The target was a PPOX class F420-dependent oxidoreductase from Acidimicrobiales.

Target sequence: MATIPSPAQTLLGSDAVAHVWTTNPDGSPQVSVVWVIAQEDEIVFGCDGDSVKARNLATDPSILLSIEDTERNERGFQRHLVIRGKARIEPGPDPELMDKLAVKYTGLKRHPLAMRDSPSALIVRVTIDRISGVGPWIDESD

Starting binder sequence: SEEFSEEELEEAEDAVTIFAAKVFRKIARGGSREEILALFRDLFGYLDRRDPRRIELVKKAFKRLLDPDLADFFLEEFEEALQ

Predicted complex (target, then binder):
Amino acid sequence: MATIPSPAQTLLGSDAVAHVWTTNPDGSPQVSVVWVIAQEDEIVFGCDGDSVKARNLATDPSILLSIEDTERNERGFQRHLVIRGKARIEPGPDPELMDKLAVKYTGLKRHPLAMRDSPSALIVRVTIDRISGVGPWIDESD
Amino acid sequence: SEEFSEEELEEAEDAVTIFAAKVFRKIARGGSREEILALFRDLFGYLDRRDPRRIELVKKAFKRLLDPDLADFFLEEFEEALQ
């Protein structure tokens, strides 16, 4: 179980979107986009309870997140954060959490998506198993 | 309204998620009405202009993802961009 390094906290606190990878019943990958926030070494996002990702995570909690940074390293490679973990699904809605996401991604004080108040909304919390990618969130030493 | 597959709906909703954040950031930074409409025109151009099925899919995604007042705003601006 890994903690979130400070440089990864900085990227997760930015307006960079996360690509979420879940596993379909037939074993193929499913990809979608979410807004994320880091809380106490977990990565948190909301989703509709009727979404493909919600159904997939209910049967296989394995999840991968990919976040691109706008920065490149000294060799010119695009920085990106890759997080492999396990999802825990909690009932929503959570308007306060959603509003924090809205400030971060849109500048609005109120989250603009319907799931902010929807009784079918879910909160997904990701416990981190491994961090990889290109950037200061791994021990590149240089 | 037309029935869309789950894959089509998710792709459209992902696109709207990215697009909506772009629009709201432009508003928050004092963007003009013309600059905001330009974002909607760019979205329309990306949707292979004049494909009514894809236009309907995006409109459905606006209604599903956004609060009703914001969905109405996006639909009005999108219709304006279509002319």

All structures and effects on binding described here were predicted by computer, and none was measured in a laboratory.

The first variant carried L66->Q, in a loop of the binder, and was predicted to perform worse against the target than the starting design, which served as the baseline. The mutation traded a hydrophobic side chain for a polar amide. Neither design could be placed reliably on the target, so there were no trustworthy contacts to explain the difference.

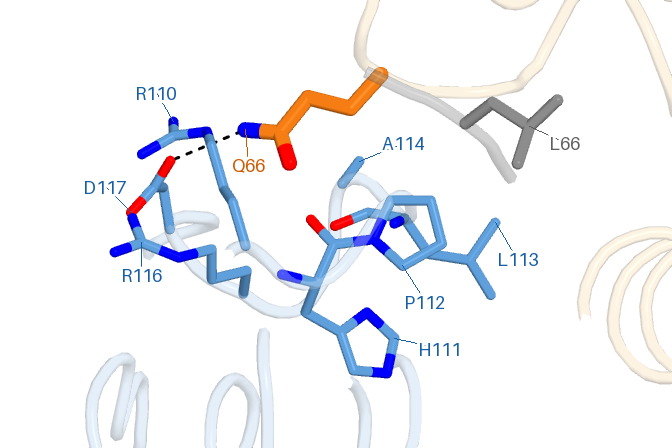
Binder mutation L66->Q, with the old side chain in gray, the new one in orange, and target residues, including P112, L113 and A114, in blue. Only one of the repeated predictions is pictured each time, with dashes for its possible hydrogen bonds; the text goes by what most predictions agree on, which may be fewer bonds.

The R64->L variant, altered in the binder's third helix, showed essentially unchanged predicted binding. Whether this position held a positive charge or a hydrophobic group, the binder's placement remained uncertain, and the starting design stayed the baseline.

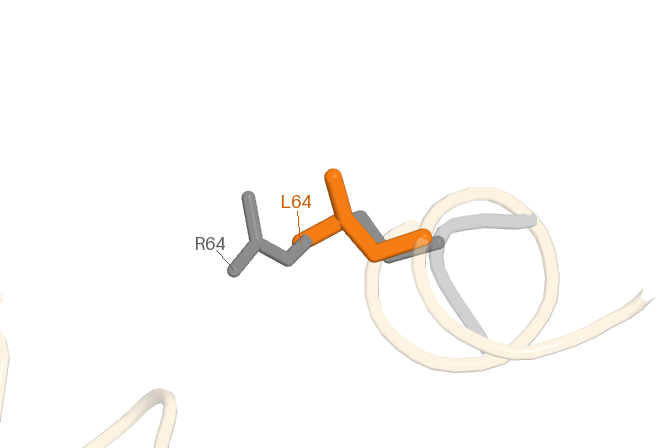
Binder mutation R64->L, with no target residue near enough to be drawn.

With R25->T, in the binder's first helix, interaction with the target was expected to be disfavoured. Threonine branches at its beta carbon and suits a helix less well than arginine, which may have mattered, but neither version gave a dependable complex to inspect. Arginine was kept.

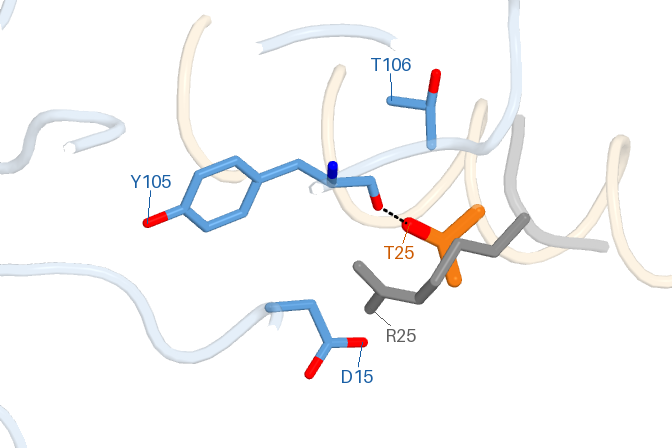
Binder mutation R25->T beside target D15, Y105 and T106.

Put simply, the loop mutation D67->K made the modelled binder stick more tightly. A well-defined complex appeared where there had been none. Binder K67 formed a salt bridge with target D117, lay against P112, L113 and R116, and hydrogen-bonded to the backbone of H111, while its own backbone bonded to that of P112. Reversing the charge plausibly turned repulsion from D117 into attraction, enough to outweigh the nearby positive charges of target R110 and R116. This variant became the baseline.

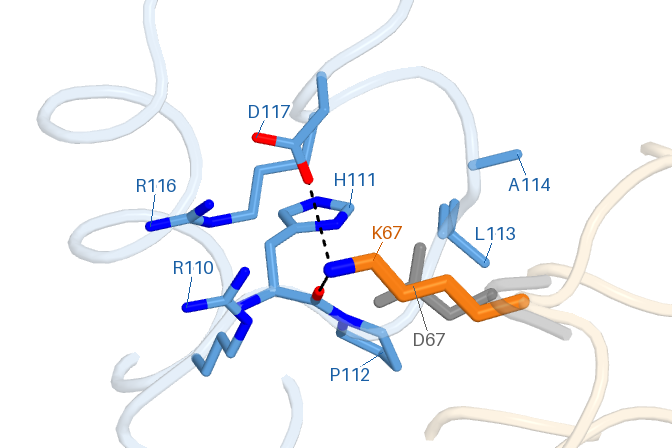
Binder mutation D67->K with target R110 through A114, R116 and D117.

The L66->F variant, built on that design, performed far worse than the baseline in the prediction. Binder L66 had only grazed target P112, L113 and A114, yet with phenylalanine the complex was no longer well defined. The bulkier ring may have disturbed the loop that presented the neighbouring K67.

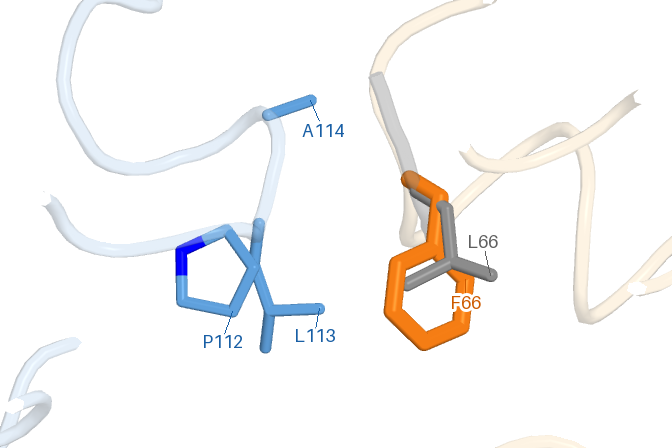
Binder mutation L66->F near target P112, L113 and A114.

The T17->M variant, in the first helix, showed better predicted binding. Threonine had rested against target W35 alone, whereas methionine also reached V33, V34 and L113. Its long, flexible, nonpolar side chain probably filled this hydrophobic patch more completely, making up for a lost contact between binder I18 and target V17. M17 joined K67 in the baseline.

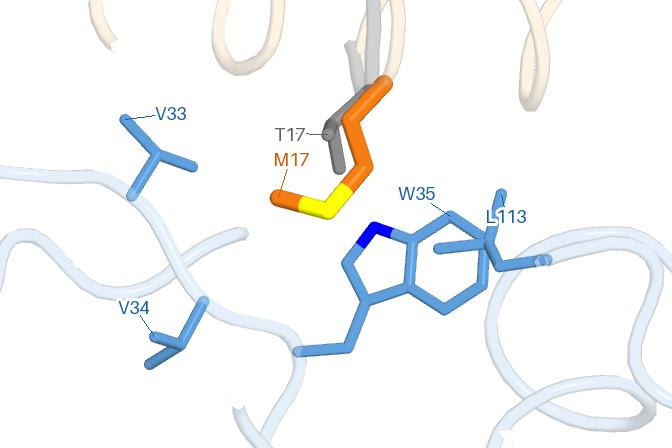
Binder mutation T17->M among target V33, V34, W35 and L113.

Under E10->P, also in the first helix, the computed interaction was strongly disfavoured. The glutamate had touched target S51 and V52 and hydrogen-bonded to the V52 backbone, but with proline the binder had no reliable position. A proline side chain cannot accept that hydrogen bond and can also distort a helix, so either effect could have been responsible.

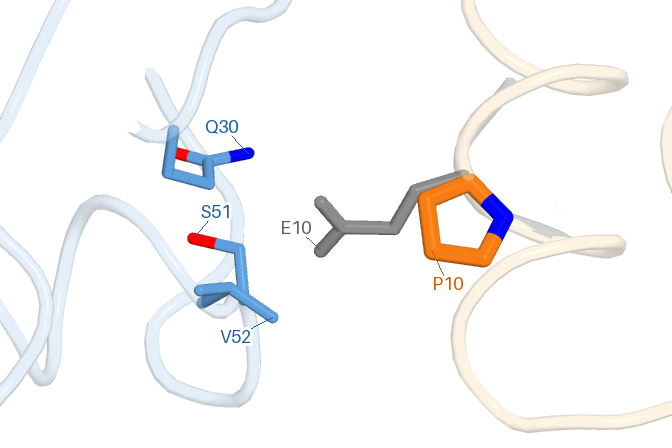
Binder mutation E10->P beside target Q30, S51 and V52.

L66->V was predicted to make the binder stick much less tightly. Leucine's light contact with target P112, L113 and A114 gave way to an uncertain arrangement of the whole complex. Because valine is smaller than leucine, excess bulk could not explain every setback here. Taken with glutamine and phenylalanine, it suggested that the binder's loop depended on both the shape and the hydrophobicity of leucine.

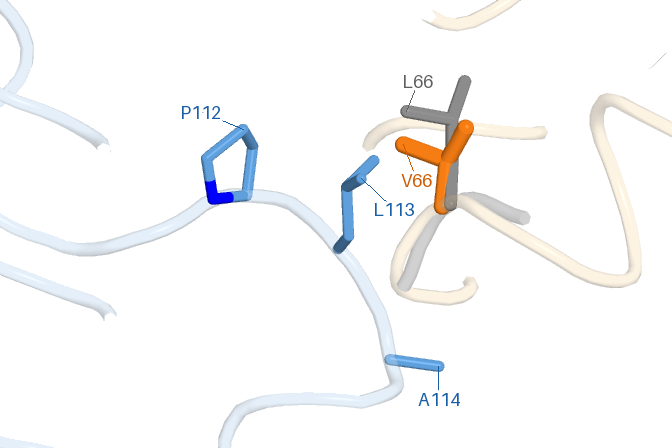
Binder mutation L66->V near target P112, L113 and A114.

L66->F was then tried again, now with M17 present, and its predicted performance fell far below the baseline. The binder once more lost its defined placement, although leucine had merely brushed target P112, L113 and A114. The added contacts in the first helix evidently could not compensate for this change in the loop.

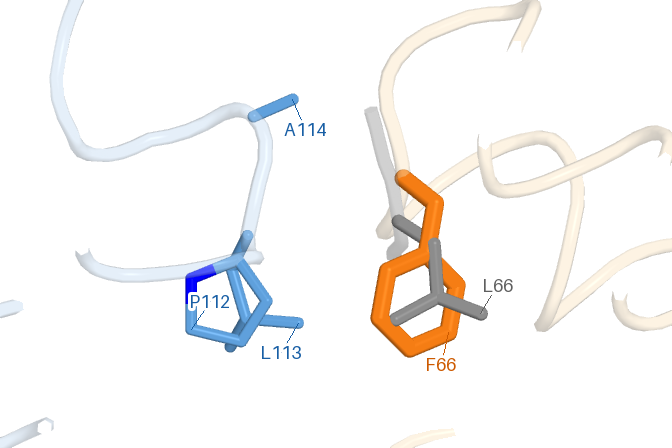
Mutation L66->F in the M17 binder, with target P112, L113 and A114.

The F24->V variant, in the first helix, showed much poorer computed binding. The phenylalanine ring had nestled against target T106, L108 and P112, and without it no convincing complex emerged. Valine was probably too short to span those residues, so hydrophobic character alone did not seem sufficient.

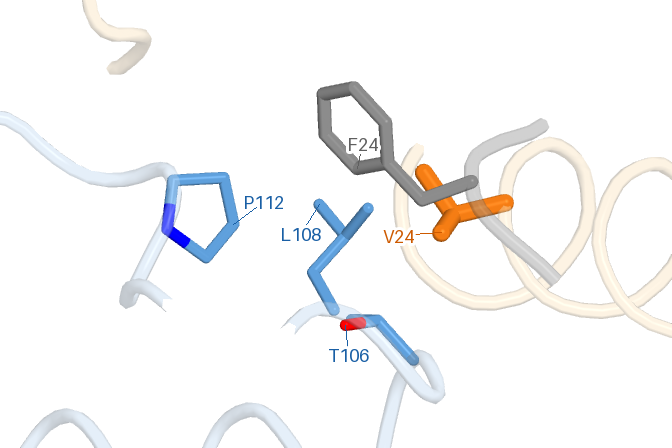
Binder mutation F24->V facing target T106, L108 and P112.

With A21->D, in the same helix, interaction was expected to be heavily disfavoured. Alanine had been just within reach of target W35, Y105 and T106, while the aspartate variant could not be placed with confidence. A likely reason was the cost of stripping water from a carboxylate in these largely aromatic surroundings.

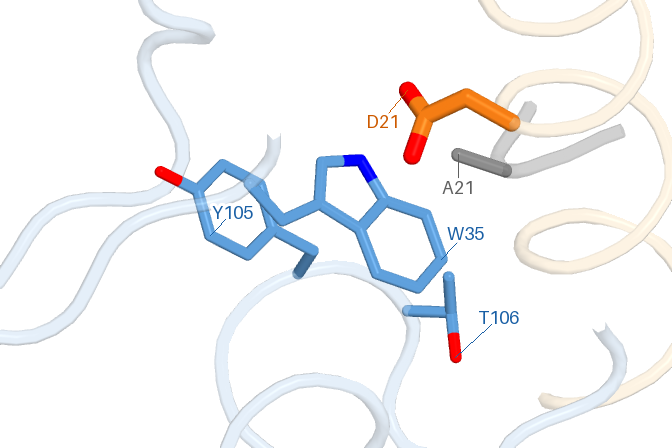
Binder mutation A21->D beside target W35, Y105 and T106.

R25->V made the modelled binder hold the target far less tightly. Arginine had formed a salt bridge with target D15, hydrogen-bonded to the Y105 backbone and leaned on T106. With valine, the binding mode became uncertain. Losing those contacts may have contributed, as may putting a beta-branched residue in the helix, a feature shared with the earlier threonine. The baseline still carried only T17->M + D67->K.

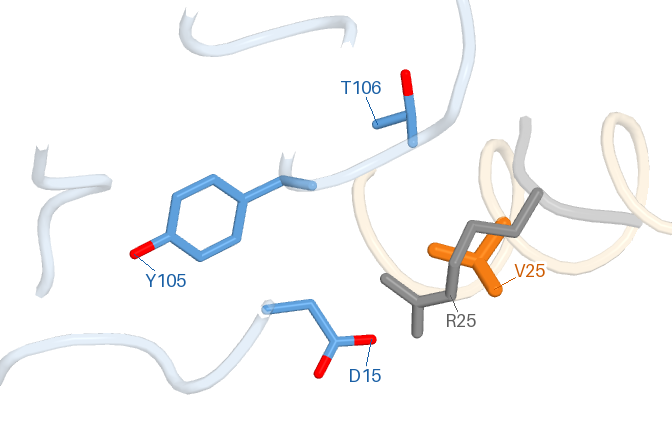
Binder mutation R25->V beside target D15, Y105 and T106.

Against the target, the A21->P variant was predicted to perform far better than the baseline. Where alanine had skimmed target W35, Y105 and T106, proline sat against W35, and the backbone of binder M17 gained a hydrogen bond to that tryptophan. Meanwhile, binder E10 lost its contact with target S51 and its bond to the V52 backbone, and binder L65 lost contact with target L113. Proline is usually risky within a helix, but its compact, uncharged ring may have suited the aromatic surface and adjusted how the helix lay. The mutation was carried forward.

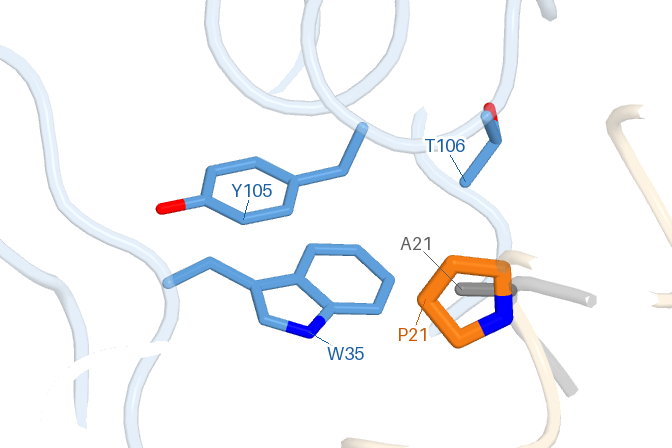
Binder mutation A21->P beside target W35, Y105 and T106.

The M17->T variant, which restored the original residue, showed poorer predicted binding. Threonine kept contact with target V33 and W35, along with the backbone hydrogen bond to W35, but did not reach V34 or L113. New contacts from binder P21 to target T106 and from binder L65 to target L113 apparently fell short of replacing them. This reversal supported the idea that methionine's reach mattered, and M17 stayed.

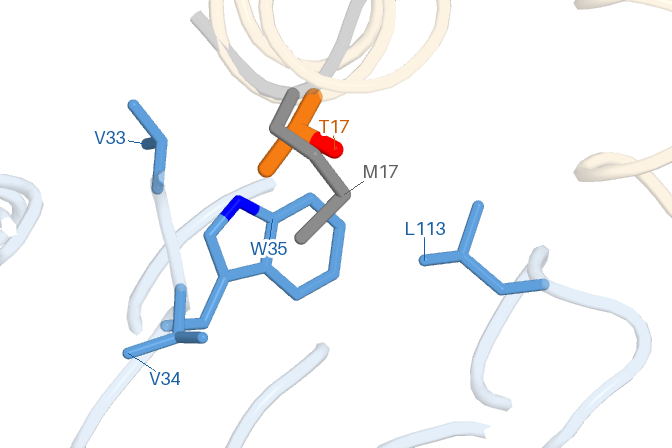
Binder mutation M17->T among target V33, V34, W35 and L113.

Under D14->S, in the first helix, the computed interaction was favoured. Serine touched target S32 and V33 and hydrogen-bonded to the V33 backbone, just as aspartate had, so the local contacts did not explain the gain. Elsewhere, binder E10 gained hydrogen bonds to the backbones of target V52 and K53, and binder L65 regained target L113, while binder E6 lost its contact with target V52 and its salt bridge with R55. A smaller, neutral side chain may have let the helix settle more comfortably against the target's strand. S14 entered the baseline.

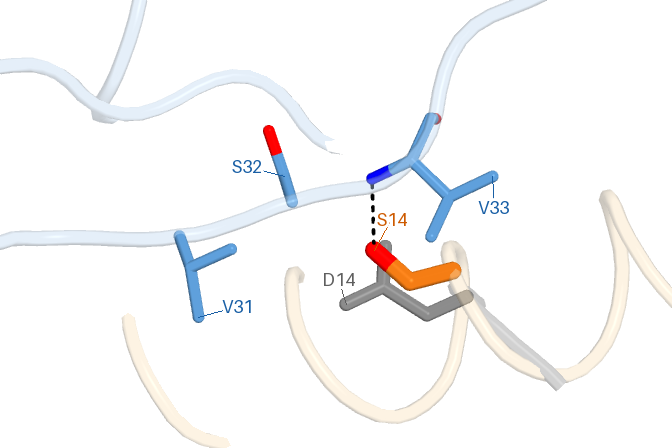
Binder mutation D14->S alongside target V31, S32 and V33.

Put simply, R25->L left the modelled binder sticking about as tightly as before. Leucine gave up the salt bridge with target D15 and the hydrogen bond to the Y105 backbone, but lay against Y105 and T106, and binder P21 also came into contact with Y105. Nonpolar contact seemed to replace the polar interactions. Leucine, like arginine, is comfortable in a helix, which could explain why it fared differently from threonine and valine, although those were tried on earlier baselines. R25 was retained.

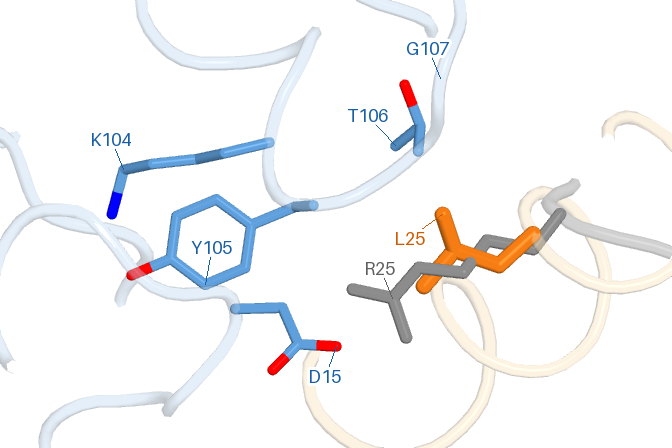
Binder mutation R25->L with target D15 and K104 through G107.

The S14->F variant performed far worse than the baseline in the prediction. Phenylalanine preserved the contacts with target S32 and V33, including the hydrogen bond to the V33 backbone, and added H19 and V31. Binder E6 recovered its salt bridge with target R55, and binder E10 came to rest against target Q30, but E10 lost its contact with S32 and its bonds to the V52 and K53 backbones. The large ring probably shifted the helix, gaining local contact at the expense of more useful interactions nearby. Serine was kept.

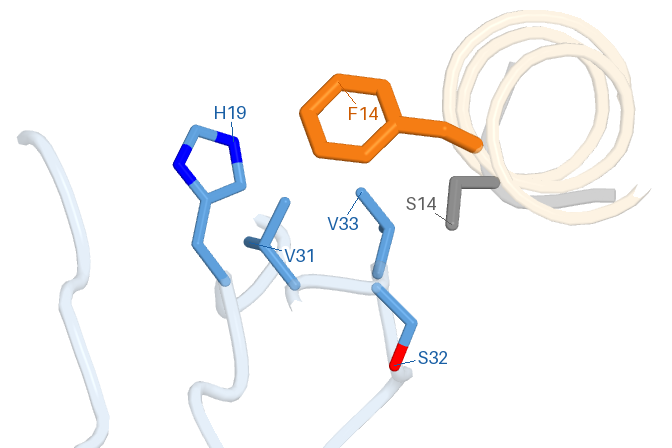
Binder mutation S14->F alongside target H19, V31, S32 and V33.

The best design overall carried D14->S + T17->M + A21->P + D67->K. It was predicted to bind far better than the starting design, with a confidently modelled interface.

Final binder sequence: SEEFSEEELEEAESAVMIFAPKVFRKIARGGSREEILALFRDLFGYLDRRDPRRIELVKKAFKRLLKPDLADFFLEEFEEALQ

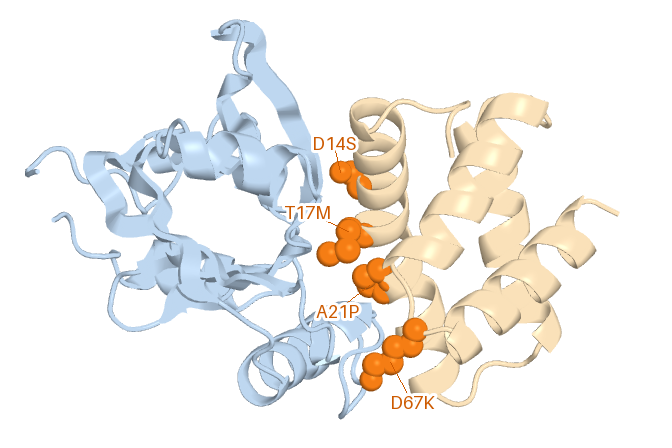
The whole final complex, with the target in pale blue, the binder in pale orange and the side chains that differ from the start as orange spheres.

For this target, the predictions favoured a binder whose first helix lay across target S32 through W35. At its centre, they preferred a long hydrophobic methionine at binder position 17, reaching target V33, V34, W35 and L113, and a proline at 21 against W35. Earlier in the helix, they favoured a small, neutral serine at 14 and a glutamate at 10, which bonded to target Q30 and the V52 and K53 backbones and formed a salt bridge with K53. Further along, position 24 did best with an aromatic ring against target T106, L108 and P112, while 25 accepted arginine or leucine. A second anchor came from a lysine at binder position 67, paired with target D117 and flanked by binder L65 and L70 against target L113 and P112, respectively.

The predictions argued against proline at binder position 10, a bulky ring at 14, a negative charge at 21, and short, beta-branched side chains at 17, 24 or 25. They also disfavoured every replacement tried for binder L66, even though that leucine made so little contact with the target.